The target is subunit IIA of a PTS lactose/cellobiose transporter from Paenibacillus: MRENELEENELEENELVAVAMEIILHAGNARKLIDEAFQYAKSGDFTTPKIKMEEANAEIVEAHRAQTKLIQEEARGITHEPSLLFNHAQDTLMIVSSEMQTTKRLIEVLESLM

The starting binder is an 81-residue minibinder: SRREANRLMRRLFKAALRLFLQFLAAQAAGDREAMERIVRRFERVAEQARRLHEAYPTPRTKEDYEIIQLFGKAIDQMLSQ

Co-folded model of the target and the binder:
């Protein structure tokens, strides 16, 4: 195998790792916004949480766009270490998406009790 | 040389990826001591990568260093929780 072919495979691997990191970072941003929204709601502020939850949703949308890229690239075969990262990225996105929906319901309940 | 720099950066990238995966495992286990030890090692690898990219700014060293920076950003997010 020529040196250029090895470097080209490494470029494809890097691209997949970068996409997985996009998912992780966007999901992390959303999680932070979701937690902030809930803290404001607990203190009786129901205007700020709406803004924070909209921003969190935008982060989740970007993470889903990156997930689509990751699914398409994963079909080409990937080394063990990147596969663990990709699994973590996808799990994180699913978990944070569920946290967003649950937190929305909790904030709605809190607001209805006031 | 640029070729040697590219090969060294690839080794730093793989070390950084392994350290990031180890950090994720330590965080899941709640092992604060392991997390701190891993961060110190990661910071040394990231600094080496930064210096190497500055000395030999090839497309390869730039791309690998940028991804190492993404690992660092994710670690910072998780620690700031």
């Amino acid at each position: 195998m020529r040196e250029n072919e090895l470097e080209e495979n490494e470029l494809e691997e890097n691209e997949l790792v970068a996409v997985a990191m996009e998912i992780i970072l966007h999901a992390g941003n959303a999680r932070k916004l979701i937690d902030e929204a809930f803290q404001y709601a607990k203190s009786g502020d129901f205007t700020t949480p709406k803004i924070k939850m909209e921003e969190a949703n935008a982060e989740i949308v970007e993470a889903h766009r990156a997930q689509t890229k990751l699914i398409q690239e994963e079909a080409r075969g990937i080394t063990h270490e990147p596969s663990l990262l990709f699994n973590h990225a996808q799990d994180t996105l699913m978990i944070v998406s569920s946290e967003m929906q649950t937190t929305k319901r909790l904030i709605e309940v809190l607001e209805s009790l006031m | 040389s640029r070729r040697e720099a590219n090969r060294l950066m690839r080794r730093l990238f793989k070390a950084a990826l392994r350290l990031f995966l180890q950090f994720l495992a330590a965080q899941a286990a709640g092992d604060r001591e392991a997390m701190e030890r891993i961060v110190r090692r990661f910071e040394r690898v990231a600094e080496q990568a930064r210096r190497l990219h500055e000395a030999y700014p090839t497309p390869r060293t730039k791309e690998d260093y940028e991804i190492i920076q993404l690992f660092g950003k994710a670690i910072d997010q998780m620690l700031s929780q």

The site is helical. One stretch of the target presents acidic E7 and E10, polar N14, and then nonpolar V17, A18, M21 and L25. A second supplies E81, L84, L85 and H88. The binder meets them with helix 1, which carries F13, F20 and L21, and helix 3, which carries I67, L70 and F71.

All structures and binding effects described here are computed; none is measured in a laboratory. Each design mutates the parent sequence, meaning the best binder so far, and is compared with it. Residues belong to the binder unless identified as the target's.

## Design 1: positions 24, 71 and 77

In the L24→F/F71→W/Q77→L variant, predicted binding is far weaker than in the parent sequence. Originally, L24 rests against target H88, F71 covers target V17 and M21, and Q77 hydrogen-bonds to target N29. The variant cannot be placed reliably, so its contacts are unknown. Larger rings may crowd the interface, and leucine cannot supply glutamine's side-chain hydrogen bond.

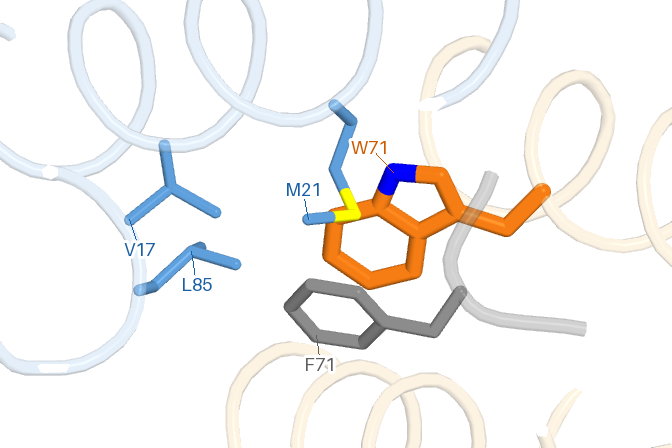
F71→W beside target V17, M21 and L85, with the old side chain gray, the new one orange and target residues blue. Dashes in these pictures mark polar contacts in a single prediction; the text follows the consensus of the predictions, so the two can differ.

## Design 2: positions 10, 63 and 67

R10→Y/E63→I/I67→D likely leaves complex formation about the same. Y10 still lies against target E10 but exchanges the salt bridge for a hydrogen bond to target E13. I63 keeps contact with target N14, while D67 replaces packing against target N14 and A18 with a hydrogen bond to that asparagine. R60 and L70 also gain contacts, so gains and losses may cancel. The mutations are not kept.

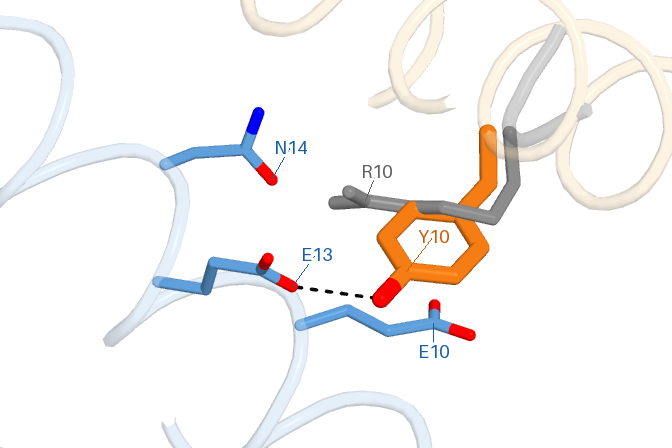
R10→Y near target E10, E13 and N14.

## Design 3: positions 17 and 20

After L17→V/F20→A, predicted binding is greatly reduced. In the parent sequence, L17 meets target E81 and P82, and F20 spans target M21 and L85. No dependable complex emerges for the variant. Both side chains shrink, plausibly leaving a gap where the ring joins the two parts of the site.

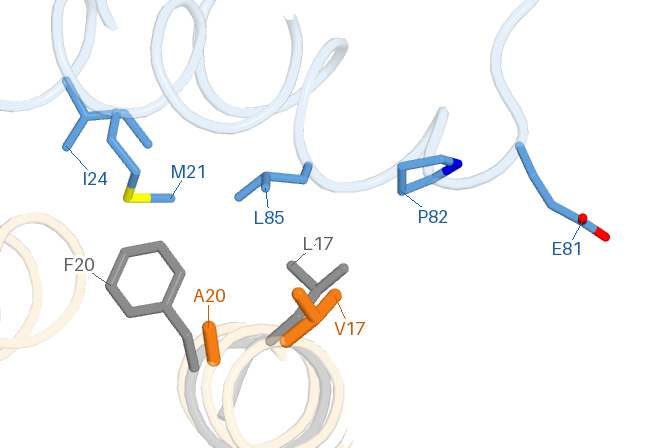
L17→V/F20→A with target M21, E81, P82 and L85.

## Design 4: positions 60 and 70

The R60→P/L70→I variant is expected to bind far more weakly than the parent sequence. P60 loses arginine's salt bridge to target E7, and I70 retains target M21 but gives up target L25. Either loss could matter, and proline may also disturb the backbone of helix 3.

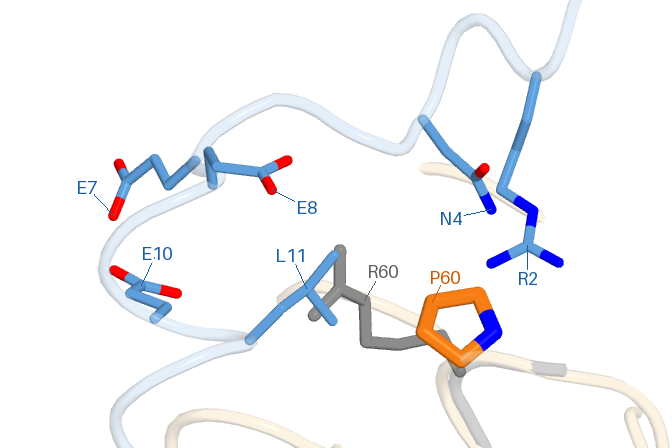
R60→P near target E7, E8, E10 and L11.

## Design 5: positions 18, 73 and 74

R18→Y/K73→Q/A74→P likely disfavors complex formation strongly. Beforehand, R18 pairs with target E81, K73 leans on target L25, and A74 grazes target M21, I24 and L25. The variant's position on the target is uncertain. Proline is a reasonable suspect, since it lacks the backbone NH that a helix uses for hydrogen bonding.

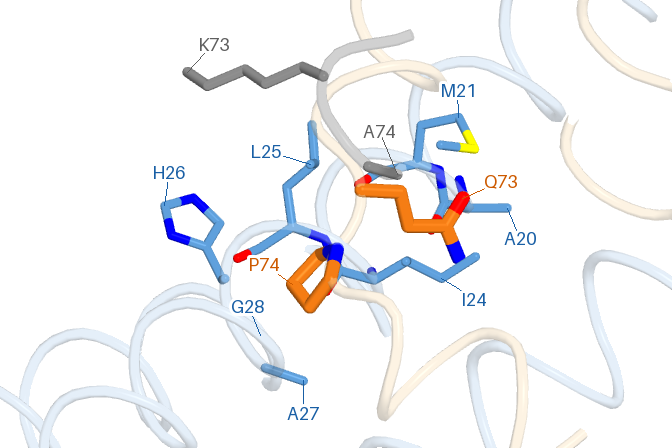
A74→P/K73→Q overlaid on the parent pose, near target M21, I24, L25 and G28.

## Design 6: positions 24, 71 and 74

Modelled binding after L24→Y/F71→Y/A74→G is sharply reduced, and there is no trustworthy pose to inspect. Y71 could push a hydroxyl against nonpolar target V17 and M21, Y24 adds bulk beside target H88, and flexible glycine may loosen helix 3. These effects cannot be separated here.

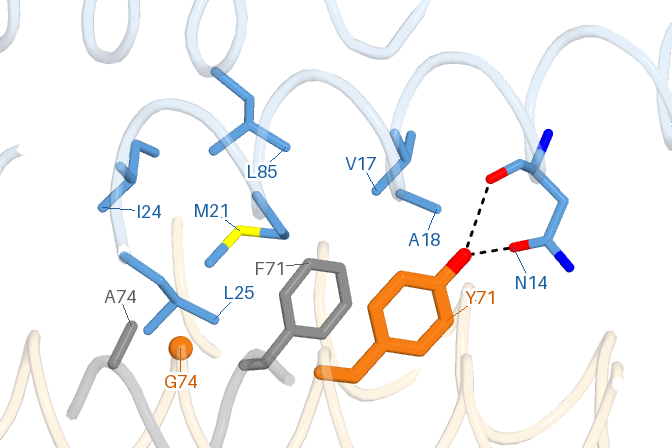
F71→Y/A74→G with target V17, M21, I24 and L25.

## Design 7: positions 13, 21 and 67

In the F13→Y/L21→F/I67→V variant, computed binding is weaker than in the parent sequence. Y13 gains a hydrogen bond to target N14 but leaves target V17, and the shorter V67 stops packing against target N14 and A18. F21 holds target L84 and L85, although both it and R18 lose target E81. The new contacts apparently do not repay these losses.

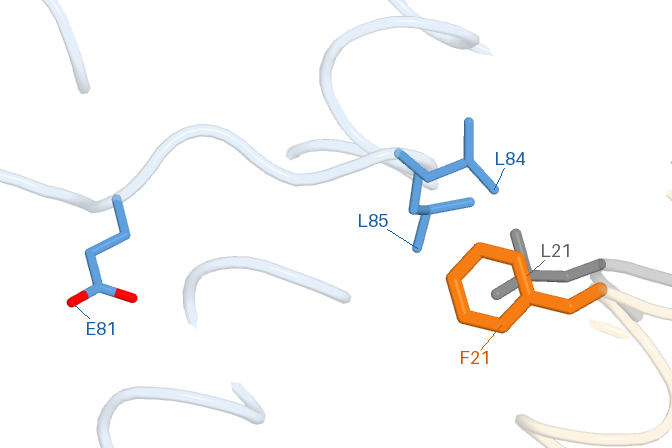
L21→F beside target E81, L84 and L85.

## Design 8: positions 17, 21 and 60

L17→I/L21→P/R60→H likely makes complex formation much less favorable. The original leucines cover the target's E81, P82, L84 and L85, and R60 pairs with target E7. The new contacts cannot be established, but proline probably distorts helix 1, and a mostly neutral histidine is a poor substitute in a salt bridge.

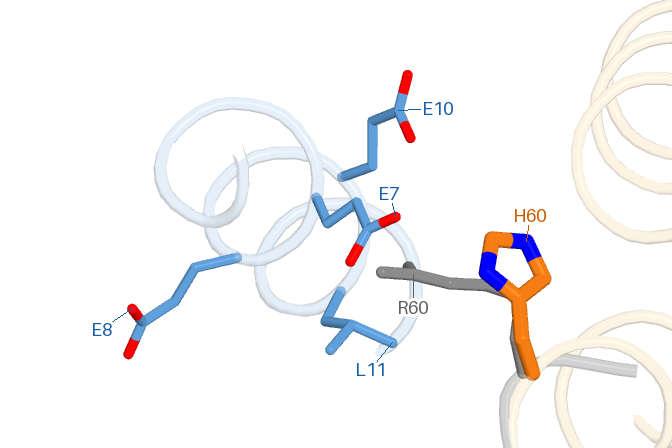
R60→H near target E7, E8, E10 and L11.

## Design 9: positions 60, 64 and 74

After R60→H/D64→S/A74→E, binding is predicted to fall. H60 drops the salt bridge to target E7, while S64 preserves the hydrogen bond to target N14. E74 presses against target M21, I24 and L25, an added contact that may be costly because it puts a charge on nonpolar surface. Helix 1 also loses packing against target E81 and P82.

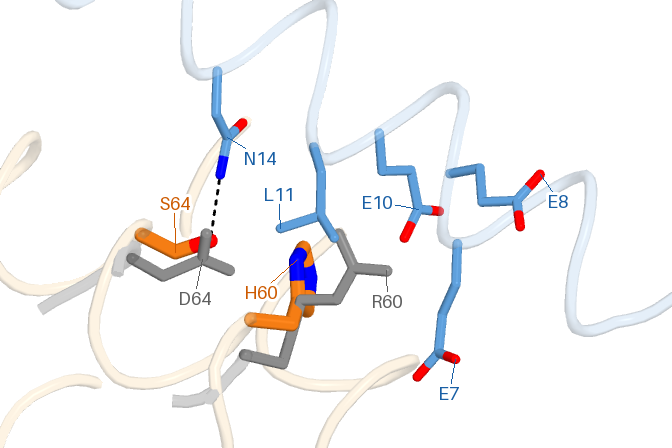
R60→H/D64→S with target E7, E10, L11 and N14.

## Design 10: positions 14 and 71

The K14→R/F71→N variant has weaker predicted binding than the parent sequence. R14 keeps the positive charge yet loses the salt bridge to target E13. Where F71 covers target V17 and M21, small, polar N71 only brushes the methionine, probably leaving that hydrophobic patch poorly buried.

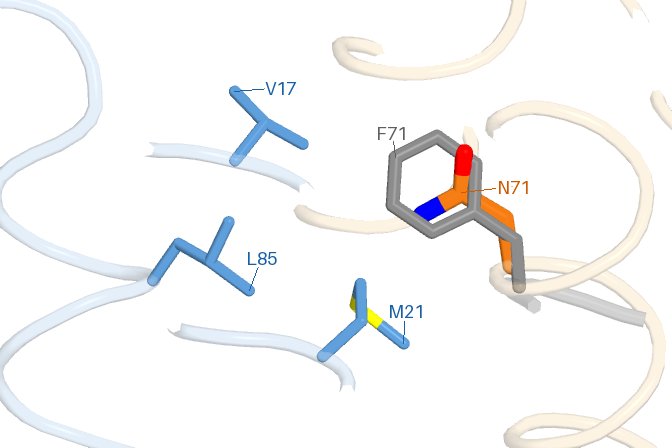
F71→N beside target V17, M21 and L85.

## Design 11: positions 13, 18 and 21

F13→I/R18→Y/L21→I likely disfavors complex formation. I13 scarcely reaches target N14 and loses target V17, suggesting that the ring's reach matters. Y18 forfeits the salt bridge to target E81, and I21 also leaves that residue while retaining target L84 and L85. Gains elsewhere, including a salt bridge from R3 to target E3, seem insufficient.

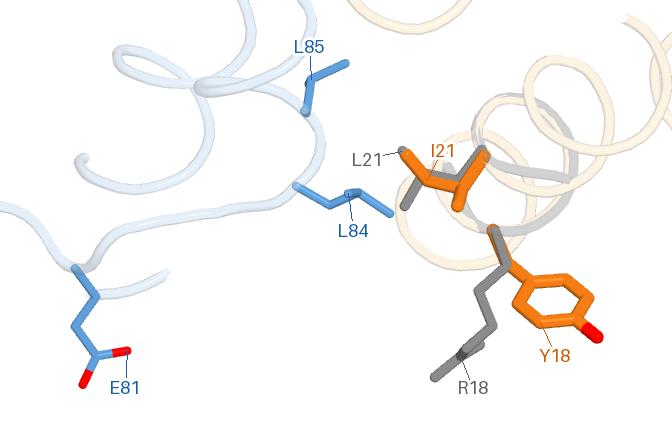
L21→I/R18→Y with target E81, L84 and L85.

## Design 12: positions 10 and 20

Predicted binding after R10→Q/F20→Y is improved. Q10 keeps the packing against target E10 and the hydrogen bond to target N14, while K14 takes over the salt bridge to target E10. Y20 spans target M21 and L85 as phenylalanine does, and L17 now reaches target L85 too. The gain may come from these rearrangements, despite E63 lying near the like-charged target E15, but neither mutation can be credited alone. Both enter the parent sequence.

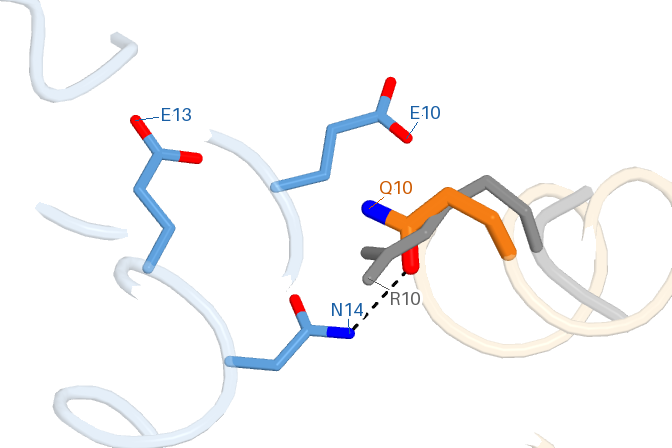
R10→Q near target E10, E13 and N14.

## Design 13: positions 13, 18 and 77

In the F13→L/R18→K/Q77→V variant, modelled binding is far weaker than in the new parent sequence. L13 touches target N14 but not target V17, K18 no longer forms a salt bridge with target E81, and V77 loses both target G28 and the hydrogen bond to target N29. Even conservative mutations can remove contacts, and here the losses may add up.

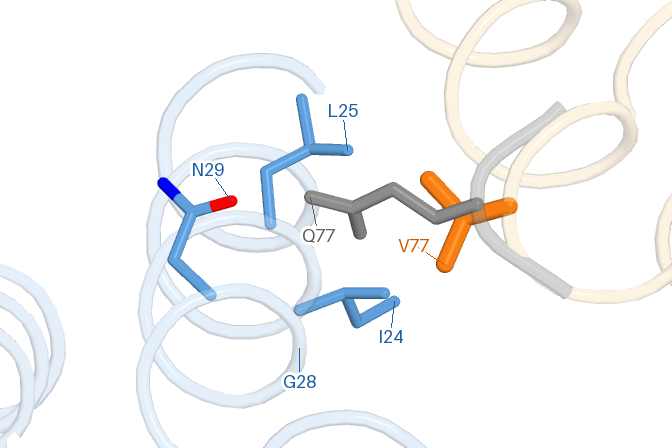
Q77→V beside target I24, L25, G28 and N29.

## Design 14: positions 13, 63 and 73

F13→G/E63→R/K73→E likely makes the complex less favorable. R63 turns the repulsion from target E15 into a salt bridge, and E73 stays against target L25. However, G13 has no side chain to cover target N14 and V17, Q10 loses its hydrogen bond, and Y20 shifts from target M21 to target I24 and H88. These changes appear to outweigh the better charge pairing.

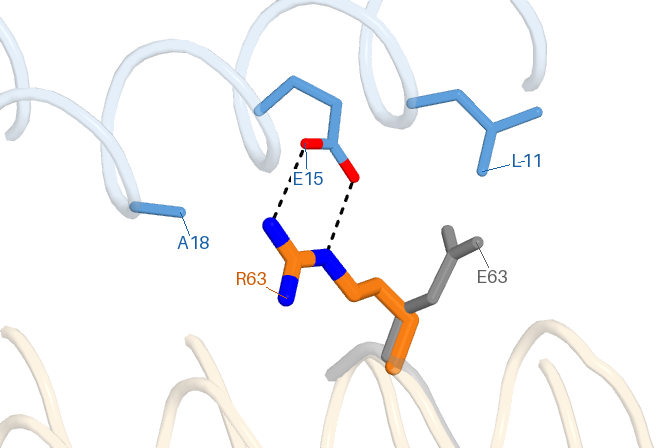
E63→R with target L11, E15 and A18.

## Design 15: positions 35, 64 and 70

After M35→Q/D64→N/L70→K, binding is predicted to improve. K70 preserves leucine's packing against target M21 and L25 and adds a salt bridge to target E22. Lysine suits such a border, since its hydrocarbon stem can cover nonpolar surface while its tip reaches an acid. N64 keeps the hydrogen bond to target N14 and removes a negative charge near an acidic surface. Position 35, on helix 2, makes no lasting target contact before or after.

Elsewhere, R3 pairs with target E3 and L17 loses its packing. Better charge matching is a plausible explanation, though no mutation is tested alone. All three are carried forward.

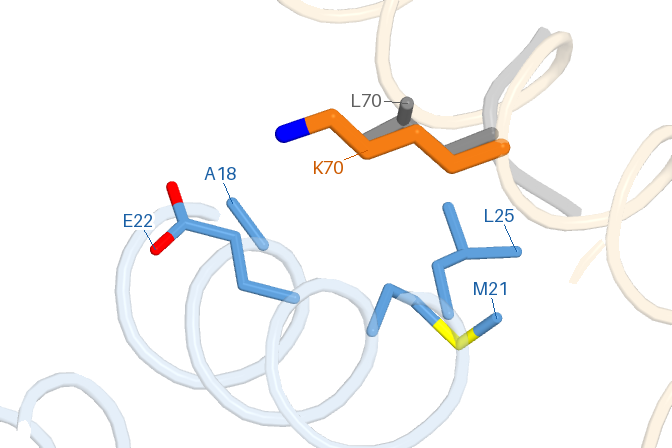
L70→K beside target A18, M21, E22 and L25.

## Design 16: positions 20, 21 and 71

The Y20→L/L21→M/F71→V variant is computed to bind far more weakly than the updated parent sequence. Binder L20 and M21 keep their predecessors' partners, while V71 retains target M21 but loses target V17. That modest change hardly explains so large a drop; perhaps the two aromatic rings fill space that smaller side chains only touch.

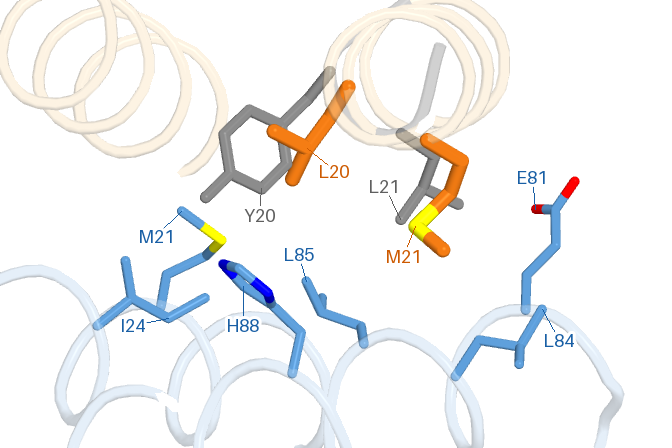
Y20→L/L21→M with target M21, L84, L85 and H88.

## Design 17: positions 3, 13 and 20

R3→Q/F13→N/Y20→N likely disfavors complex formation heavily, and no reliable arrangement is found. Glutamine cannot reproduce R3's salt bridge to target E3. The asparagines replace rings that cover target V17, M21 and L85, probably removing much of the hydrophobic core of the interface.

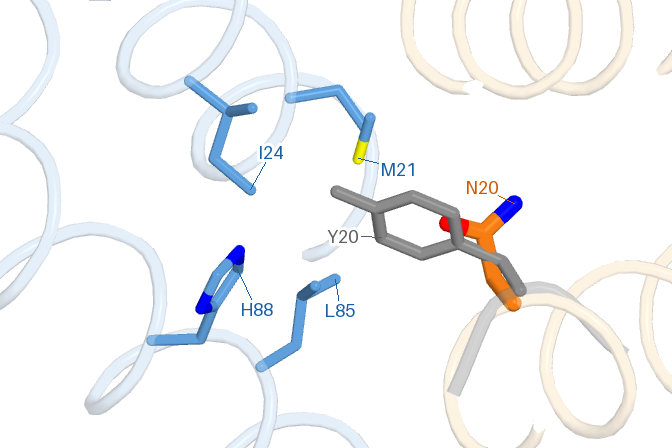
Y20→N overlaid on the parent pose, near target M21, I24, L85 and H88.

## Design 18: positions 20 and 73

Expected binding after Y20→I/K73→Y is greatly reduced. I20 reaches target M21 but not target L85, whereas position 73 only skims target L25 with either side chain. L17 regains packing, and R7 loses a salt bridge to target E3. The missing ring at position 20 seems the likelier cause.

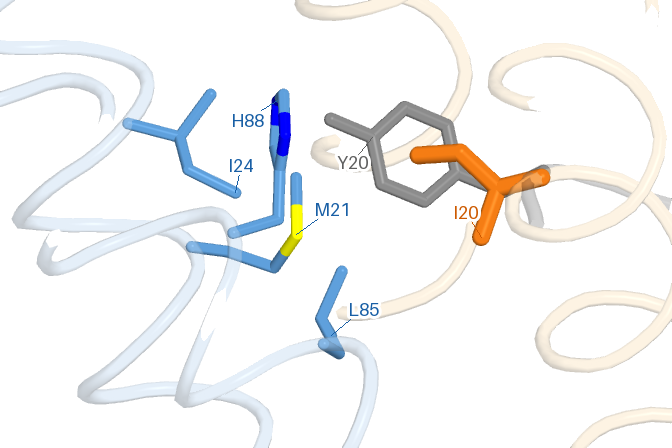
Y20→I beside target M21, I24, L85 and H88.

## Design 19: positions 20 and 21

In the Y20→P/L21→E variant, predicted binding is far weaker than in the parent sequence, with no credible bound structure. Proline removes the ring spanning target M21 and L85 and may kink helix 1. Glutamate would put a charge where leucine meets nonpolar target L84 and L85.

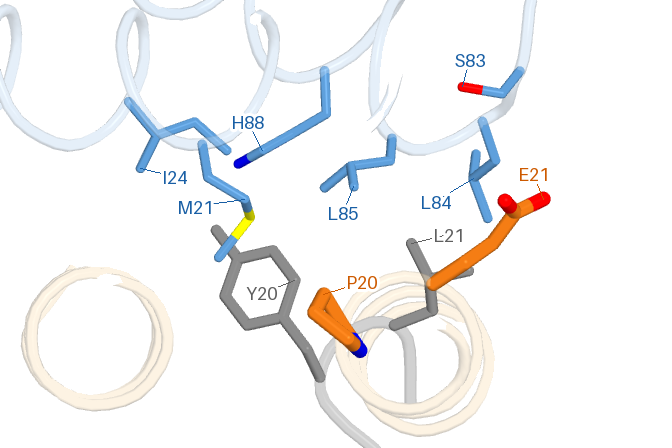
Y20→P/L21→E with target M21, L84, L85 and H88.

## What the target wants

The best binder is design 15, which carries R10→Q/F20→Y/M35→Q/D64→N/L70→K. Its interface is modelled with confidence, and it is predicted to bind far better than the start.

Its sequence is: SRREANRLMQRLFKAALRLYLQFLAAQAAGDREAQERIVRRFERVAEQARRLHEAYPTPRTKENYEIIQKFGKAIDQMLSQ

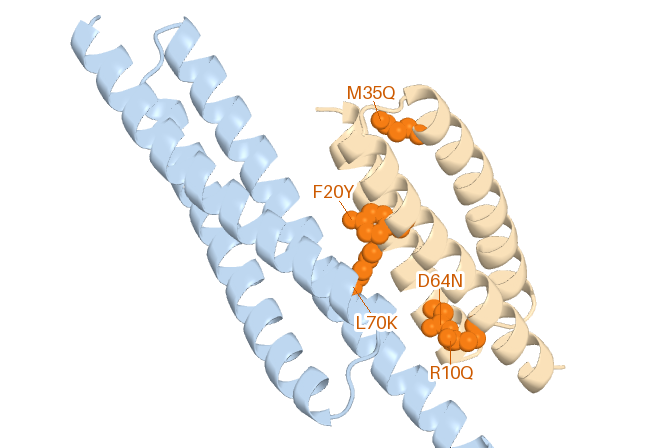
The final complex, with the target pale blue, the binder pale orange and side chains that differ from the start as orange spheres.

The predictions favor an aromatic core: F13 against target N14 and V17, tyrosine or phenylalanine at 20 across target M21 and L85, and F71 over target V17 and M21. Around it, the best design keeps aliphatic L21 on target L84 and L85, L24 on target H88, and I67 on target N14 and A18, although position 67 accepts aspartate in one combination.

At the rim, they favor neutral hydrogen-bonding side chains, with Q10 and N64 serving target N14 and Q77 serving target N29. Positive residues complement the target's acids: K70 pairs with target E22 while covering target M21 and L25, and R3 and R7 pair with target E3. R60, finally resting on target L11, also appears worth keeping.

The predictions argue against shrinking the core rings, placing proline or glycine in the binding helices, and setting glutamate against nonpolar patches. Designs with larger rings at 24 and 71 also fare poorly. Because every design changes several residues together, each preference for a single position remains an inference.